User: The target is acyl-ACP--UDP-N-acetylglucosamine O-acyltransferase from Elusimicrobiota.

Target sequence: MTKIHPTAIIDPSAKIDPSTEVGPYTVIGADVQIGKNNKIGPFCVIENTTMGDNNHLIASSFIGVKPQDLSYRDEPTRVVMGNGNQIRECVTIHRSTFVDVPTTIGNNCLLMANSHIAHDCQLGNNIIIANSTGIAGHVIIEDRAVISGMVGVHQFSRIGTMAMISGGTMAPLDIPPYCIAQGGRAKLIGLNVVGLRRAGLARETIMAIRRAYKALFRTNKTLQEAIAELEATNPCAEVQHMIDFCKATKRGITAAKRKASETDDEE

Starting 72-residue minibinder: SEEELLSELGFENKDELIEFVRIRNLIDSDNRKEFLKFYYGDVGVPPEKVDRLVEYIDKNGISEEALERAKQ

The predicted pose of the binder on its target:
């Protein structure tokens, strides 16, 4: 028994490891490379893609198809996907608009049903994107970010490591590491403490992140002033990453939500 | 115990779990289980412990309380 269903249409130039399964009515285009032990379900379209090992595409996903960017002129751009990813039905991942830089998905990500990854996105590892979320073009998502359902992330934004974006959020600006963002015009509502504990961070590290959060985002000082003060303390690696993320912003950082009665009870 | 389960999964108390369910929009049970198994699988939590959390959510009014808070 072959692992490629007889109804699948496989371009002769595609390179598919013999251990990979390809389901009914799936179309695999030219110059596609697919590694070991993938399970590709029915009704998928895979174009212009290099895919690693142990990925599971449930059904009806469209990987590496043309970007929606109107300036795209059929350049031979690509998607590069790593290993161990789970791709639910009706997921779309568009190829990049630049030949030298593919749309990239790292390892061990979960893309839930009907989510969209636009052209030129760079996703790291262990990311969860829940149902019906749209990630616009040129978005960078760092490892272990969790993006809930029905979220919109605007183009050229960055989502920091272990950030959590709550359901129904519209995120027009960068979301810093370790933070929770919420709302139709997103605000930071606090730290993703549950995620930090899940990741095994020590209590003193979590407290250092909390102090940095307050210093950076709940202050009357400028972001630049707050960064300078924090760097002077020789912060731990996690706080230094928050600082570096903020320094690199091009769109700006999502503002913290202000409370009606501002207090220091952010415990 | 239920308190040990929550602590092991990174929750200080029931209230923090209610907020987690609300913020993550995990009120719908169909998507909750898959999300949580993947979420905790990342850090090596066995699927059966995640099943216990899902059962706790289902039996202790967590989704109902989360929904009530979401109406605010």
């Amino acid at each position: 028994m072959t692992k490629i269903h007889p109804t699948a249409i496989i371009d002769p130039s595609a390179k598919i490891d013999p251990s990979t399964e390809v389901g009914p009515y799936t179309v695999i285009g030219a110059d596609v490379q697919i590694g070991k032990n993938n399970k590709i379900g029915p009704f998928c379209v895979i174009e212009n893609t290099t895919m690693g090992d142990n990925n599971h595409l449930i059904a009806s996903s469209f990987i590496g198809v043309k970007p929606q960017d109107l300036s795209y002129r059929d350049e031979p751009t690509r998607v590069v996907m790593g290993n161990g990813n789970q791709i639910r039905e009706c997921v779309t991942i568009h190829r990049s608009t630049f030949v030298d830089v593919p749309t990239t998905i790292g390892n061990n990500c979960l893309l839930m049903a009907n989510s969209h990854i636009a052209h030129d996105c760079q996703l790291g590892n262990n990311i969860i994107i829940a149902n019906s979320t749209g990630i616009a073009g040129h978005v960078i998502i760092e490892d272990r970010a969790v993006i809930s359902g029905m979220v919109g992330v605007h183009q050229f934004s960055r989502i920091g490591t272990m950030a959590m974006i709550s359901g129904g959020t519209m995120a027009p600006l960068d979301i810093p590491p370790y933070c929770i963002a919420q709302g139709g015009r997103a605000k930071l509502i606090g730290l993703n403490v549950v995620g930090l504990r899940r990741a095994g961070l020590a209590r003193e590290t979590i407290m250092a992140i909390r102090r940095a959060y307050k210093a950076l985002f709940r202050t009357n000082k400028t972001l630049q002033e707050a960064i300078a003060e924090l760097e002077a303390t020789n912060p731990c690696a996690e706080v230094q990453h928050m600082i570096d993320f903020c320094k690199a912003t091009k769109r700006g950082i999502t503002a913290a939500k202000r409370k009606a009665s501002e207090t220091d009870d952010e415990e | 115990s239920e308190e040990e389960l929550l602590s092991e999964l990174g929750f200080e108390n029931k209230d923090e779990l209610i907020e987690f369910v609300r913020i993550r929009n995990l009120i719908d049970s169909d998507n909750r289980k898959e999300f949580l198994k993947f979420y905790y699988g990342d850090v090596g939590v066995p699927p059966e412990k995640v099943d216990r959390l899902v059962e706790y959510i289902d039996k202790n009014g967590i989704s109902e309380e989360a929904l009530e808070r979401a109406k605010q």

What is the site like?

Model: It spans target loops, strands and a helical stretch, combining hydrophobic residues such as L110, I128, V146, I189 and V194 with the positively charged R88, R144, R197 and R198. All structures and binding effects here are computed, not measured.

User: What does mutating the binder from L to G at position 26 do?

Model: L26 sits in a loop, without lasting target contact. Predicted binding is greatly reduced, and the mutant has no reliable placement. Glycine may make the loop too flexible.

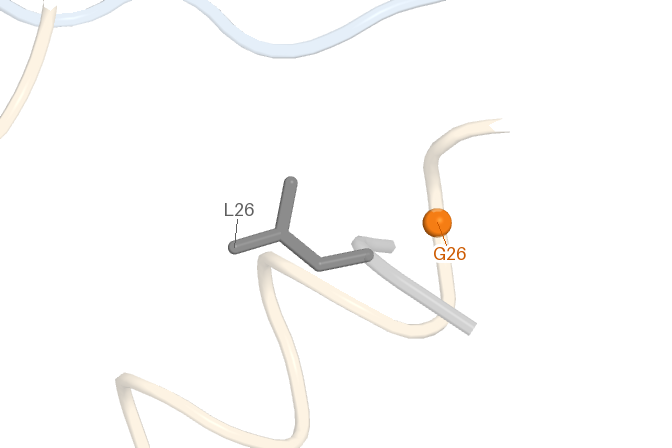
L to G at position 26, overlaid on the starting pose, with old in gray, new in orange and no target residue (blue in other close-ups) near enough to draw. These views use one predicted model apiece and draw its polar contacts as dashes; the text follows the consensus of the predictions, so the two can differ.

User: And I to L at position 23?

Model: I23, in helix 2, rests against target M164, S166 and I180 and shares a backbone hydrogen bond with G167. Predicted binding is improved. L23 keeps that bond, adds a backbone hydrogen bond to target S166 and touches I189. Branching farther from the backbone may let it settle better. This mutant becomes the template for further mutations.

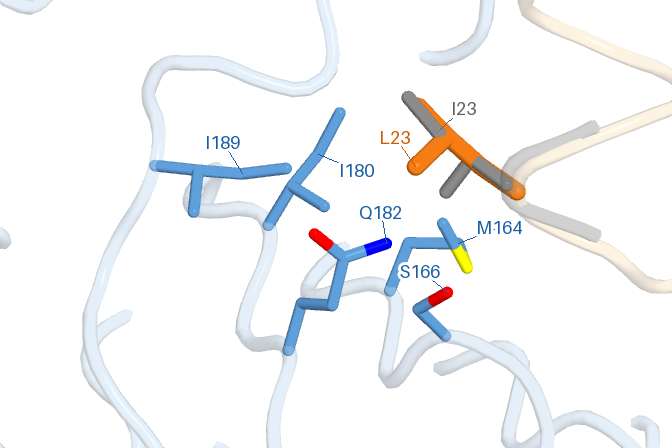
I to L at position 23, with target M164, S166, I180, Q182 and I189.

User: What about D to A at position 28?

Model: This loop aspartate makes no persistent target contact. The mutation sharply reduces predicted binding. A28 makes none either, but binder L23 loses its bond to target S166, so aspartate may support the local backbone shape.

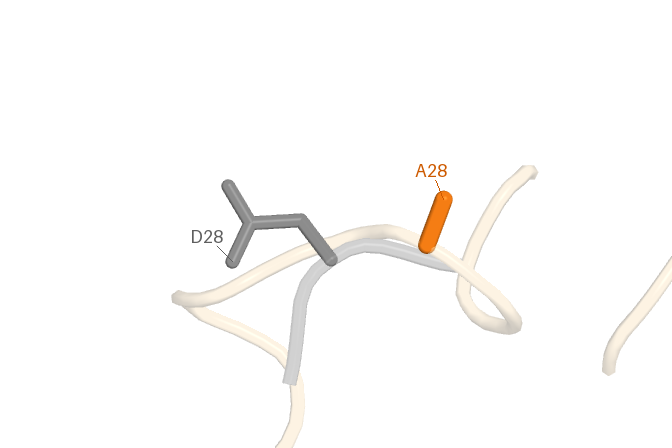
D to A at position 28, with no target residue in drawing range.

User: E to Q at position 12, N to S at 25 and Y to Q at 40?

Model: Loop residue E12 forms a salt bridge with target R197, N25 grazes target G167, and Y40 leans on target R198. Predicted binding is strongly reduced, with no dependable pose. Losing a charge pair or an aromatic surface could each contribute.

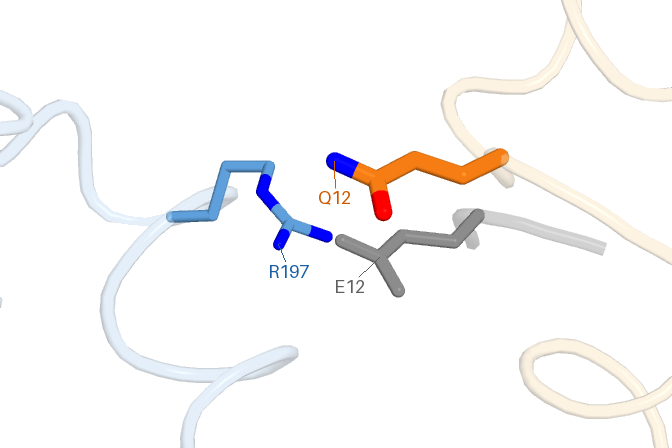
E to Q at position 12, beside target R197.

User: E to D at position 34, F to K at 35 and D to S at 42?

Model: Along helix 3, E34 pairs with target R88, F35 covers target I128 and V146, and D42 bridges target R144 and R198 while hydrogen-bonding to N126. Predicted binding is much reduced, and placement becomes uncertain. Lysine probably suits the hydrophobic patch poorly, though disrupted salt bridges could also matter.

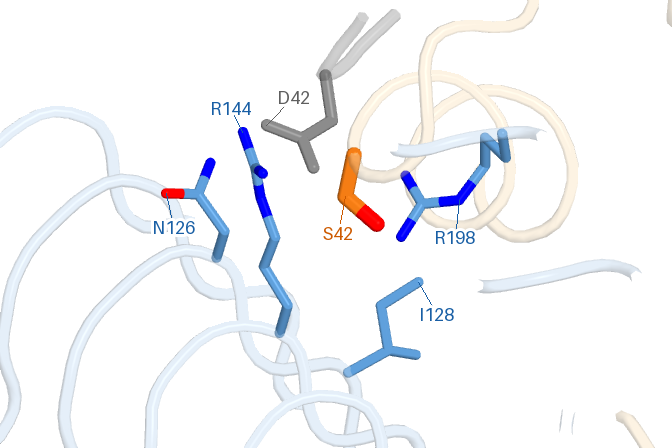
D to S at position 42, overlaid on the template near target N126, R144 and R198.

User: F to Q at position 11, Y to V at 39 and D to R at 42?

Model: Loop residue F11 touches target V194. Y39 contacts target I128 and V146 and hydrogen-bonds to R198, a partner of binder D42. This trio greatly reduces predicted binding. No convincing complex emerges, perhaps because packing is lost and the new arginine repels the target's.

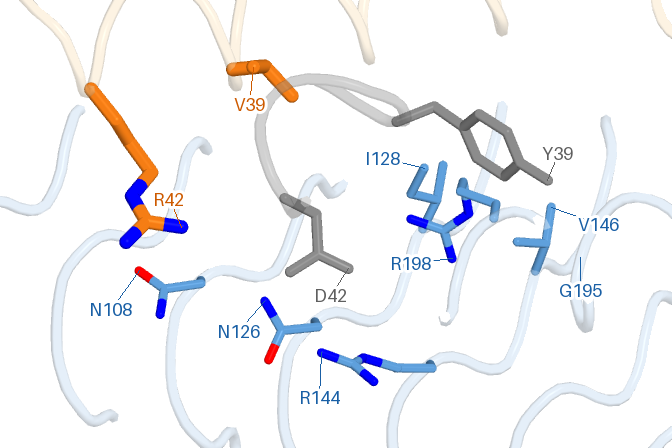
Y to V at position 39 and D to R at 42, overlaid near target I128, R144, V146 and R198.

User: E to L at position 16, F to V at 38 and Y to W at 39?

Model: E16, in helix 2, touches target V194 and pairs with R197. F38 nestles among target Q86, N108, C109, L110 and I128, beside binder Y39. Predicted binding is severely reduced, leaving the pose unresolved. Leucine removes a charge, valine may leave a gap, and tryptophan may crowd its neighbors.

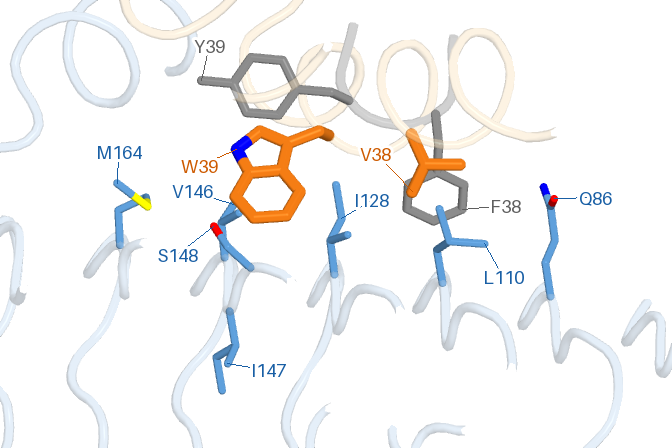
F to V at position 38 and Y to W at 39, overlaid near target Q86, L110, I128 and V146.

User: How about D to Y at position 42 alone?

Model: D42 engages target N126, R144 and R198. There is a large reduction in predicted binding. The mutant cannot be placed confidently, plausibly because nothing replaces the negative charge between those arginines.

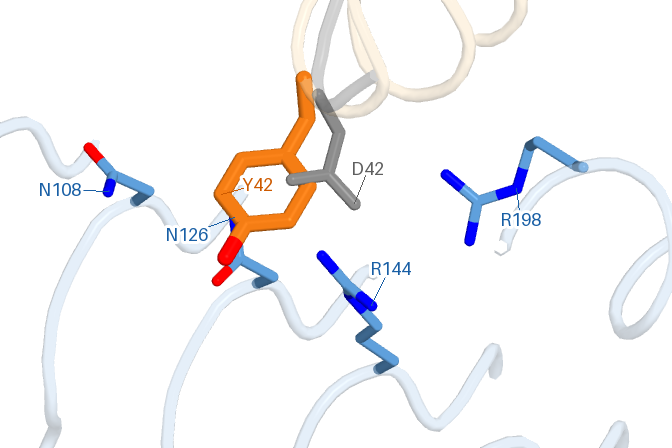
D to Y at position 42, overlaid near target N108, N126, R144 and R198.

User: F to I at position 11, L to H at 23 and Y to W at 40?

Model: The old residues lie against target V194, I189 and R198, respectively. Predicted binding is heavily reduced, with no trustworthy arrangement. Polar histidine may suit the hydrophobic strand surface poorly, but its effect is not isolated.

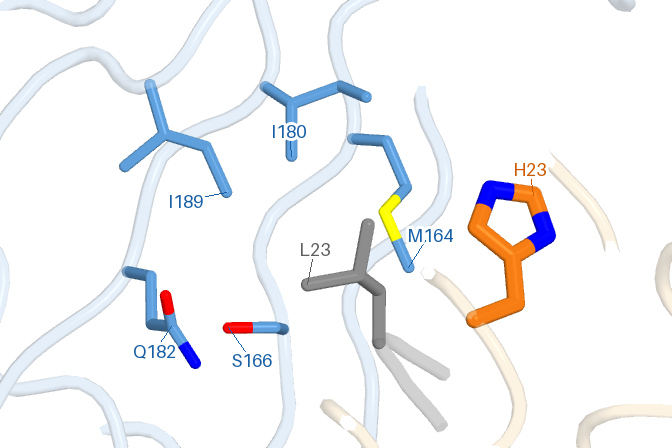
L to H at position 23, with target M164, S166, I180 and I189.

User: L to I at position 23, N to D at 31 and R to E at 52?

Model: L23 bonds to target S166 and G167, N31 touches target M112, and R52, in helix 4, has no regular target partner. Predicted binding is greatly reduced, and the pose is uncertain. Restoring isoleucine undoes the earlier gain, and the added negative charge may disturb the binder itself.

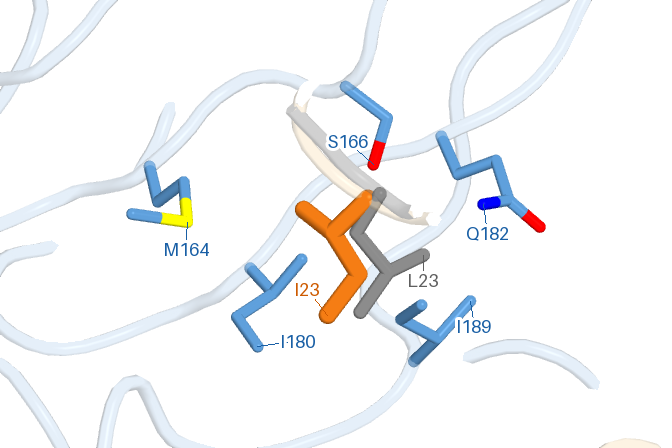
L to I at position 23, with target M164, S166, I180 and I189.

User: G to Y at position 10, F to G at 20 and L to H at 23?

Model: G10's backbone bonds to target R197, while F20 and L23 touch target V194 and I189, respectively. These mutations sharply reduce predicted binding. No clear pose remains; among other possibilities, glycine may loosen helix 2.

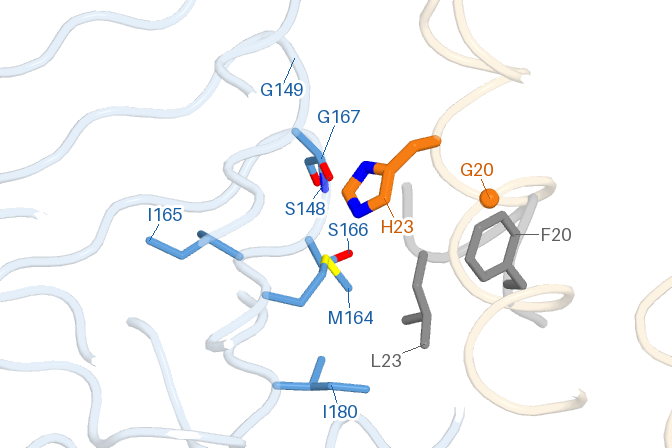
F to G at position 20 and L to H at 23, overlaid near target M164, S166, G167 and I180.

User: E to S at position 16, N to T at 25 and F to M at 35?

Model: E16 pairs with target R197, N25 brushes target G167, and F35 covers target I128 and V146. Predicted binding is strongly reduced, without a credible placement. The missing charge or aromatic ring could be responsible.

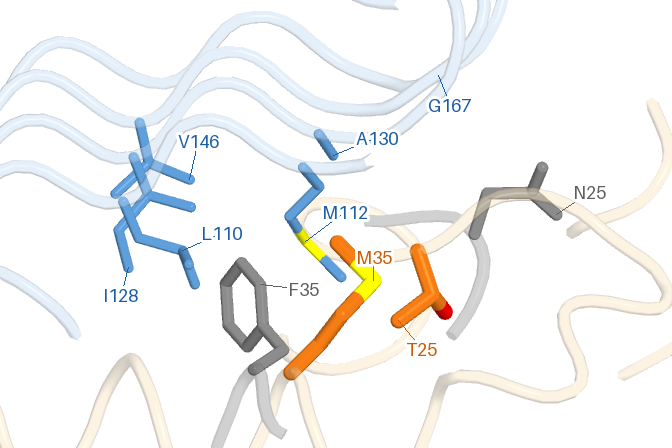
N to T at position 25 and F to M at 35, overlaid near target I128, V146 and G167.

User: E to Q at position 16, F to L at 35 and D to E at 42?

Model: Both acids pair with target arginines, and F35 sits on the hydrophobic patch. Although the mutations are conservative, predicted binding is much reduced. The pose is unreliable, suggesting that exact charge, shape or reach matters somewhere among them.

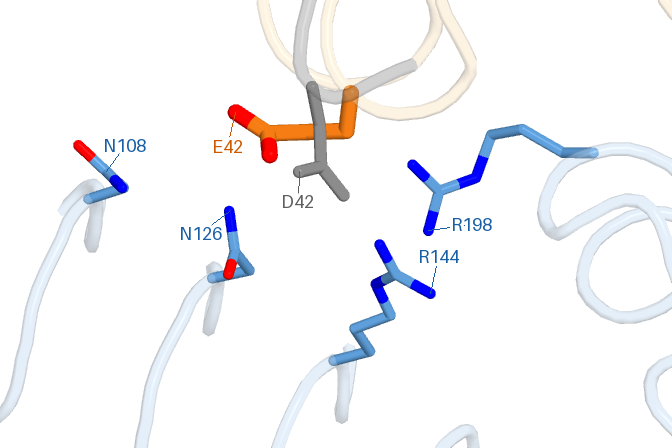
D to E at position 42, overlaid near target N126, R144 and R198.

User: E to R at position 16, N to Q at 31 and E to D at 34?

Model: These residues meet target R197, M112 and R88, respectively. Predicted binding is severely reduced, and the new contacts are uncertain. Arginine may repel target R197, and the shorter aspartate may struggle to reach target R88.

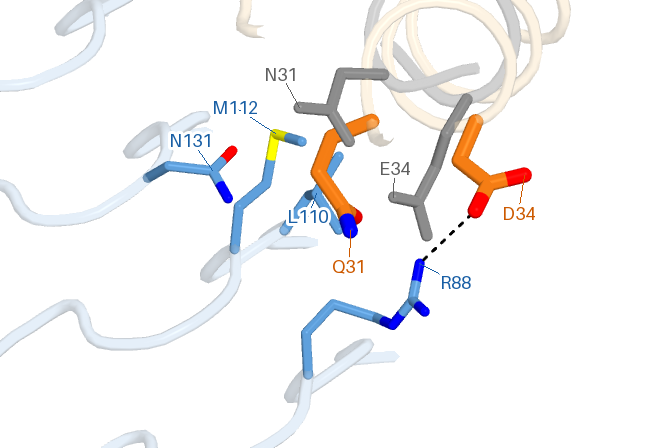
N to Q at position 31 and E to D at 34, with target R88, L110, M112 and N131.

User: Y to F at position 40, D to M at 42 and V to D at 43?

Model: Y40 and V43 rest against target R198, while D42 engages target N126, R144 and R198. The combination improves predicted binding and becomes the template. F40 still touches target R198, M42 lies against target N126, and D43 takes over both salt bridges. Binder E8 gains a backbone hydrogen bond to target R198 as binder Y39 loses one. The acid may be better placed at 43, but no single mutation can be credited.

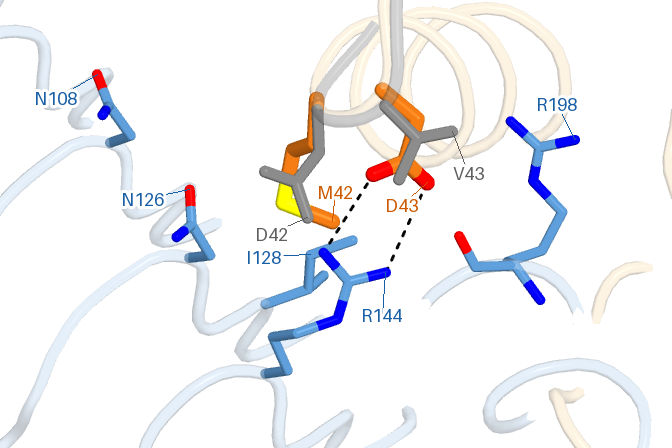
D to M at position 42 and V to D at 43, with target N126, R144 and R198.

User: G to Y at position 10, F to L at 11 and R to T at 24?

Model: G10 bonds to target R197, F11 touches target V194, and R24 contacts target M164 and hydrogen-bonds to N192. Predicted binding is reduced. Y10 keeps the backbone bond and leans on target R197 and R198, L11 still meets target V194, and T24 makes a backbone bond to target S148. Binder F20 shifts from target V194 to M164, and the backbone bond to target R198 returns from binder E8 to Y39. The added contacts seemingly fail to offset those lost.

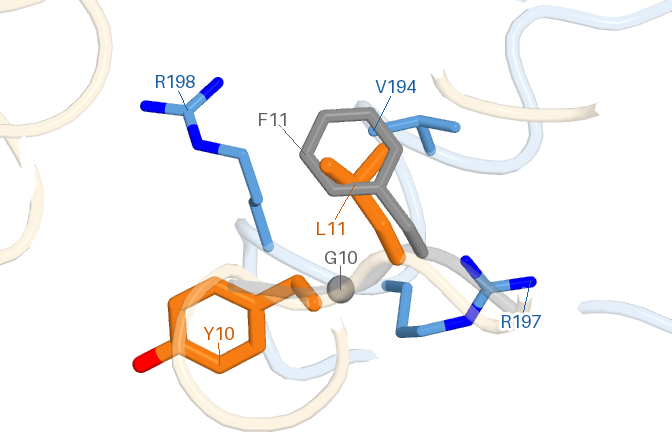
G to Y at position 10 and F to L at 11, with target V194, R197 and R198.

User: Which design is best overall?

Model: The one combining I to L at position 23, Y to F at 40, D to M at 42 and V to D at 43. Its modeled interface is confident, and predicted binding is greatly improved over the start.

Its sequence: SEEELLSELGFENKDELIEFVRLRNLIDSDNRKEFLKFYFGMDGVPPEKVDRLVEYIDKNGISEEALERAKQ

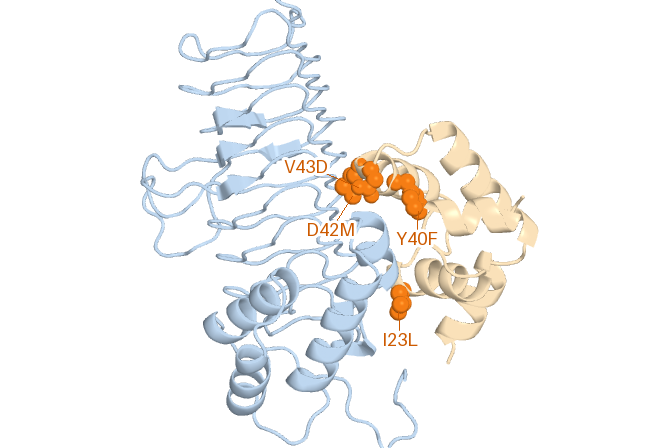
The final complex, with the target pale blue, the binder pale orange and mutated side chains as orange spheres.

User: What does this target want from a binder?

Model: The predictions favor acids facing its arginines: binder E12 and E16 at target R197, binder E34 at target R88, and binder D43 at target R144 and R198. They retain aromatic packing, with binder F11 and F20 on target V194, and binder F35, F38 and Y39 around target I128. Leucine is preferred at binder position 23, and hydrophobic F40 and M42 fit alongside D43.

They disfavor leaving target R144 and R198 without an acid, or trimming binder loop residues L26 and D28, even though neither steadily touches the target. Adding positive charge near the arginines and shrinking the aromatics also look risky, though that evidence comes only from combined mutations.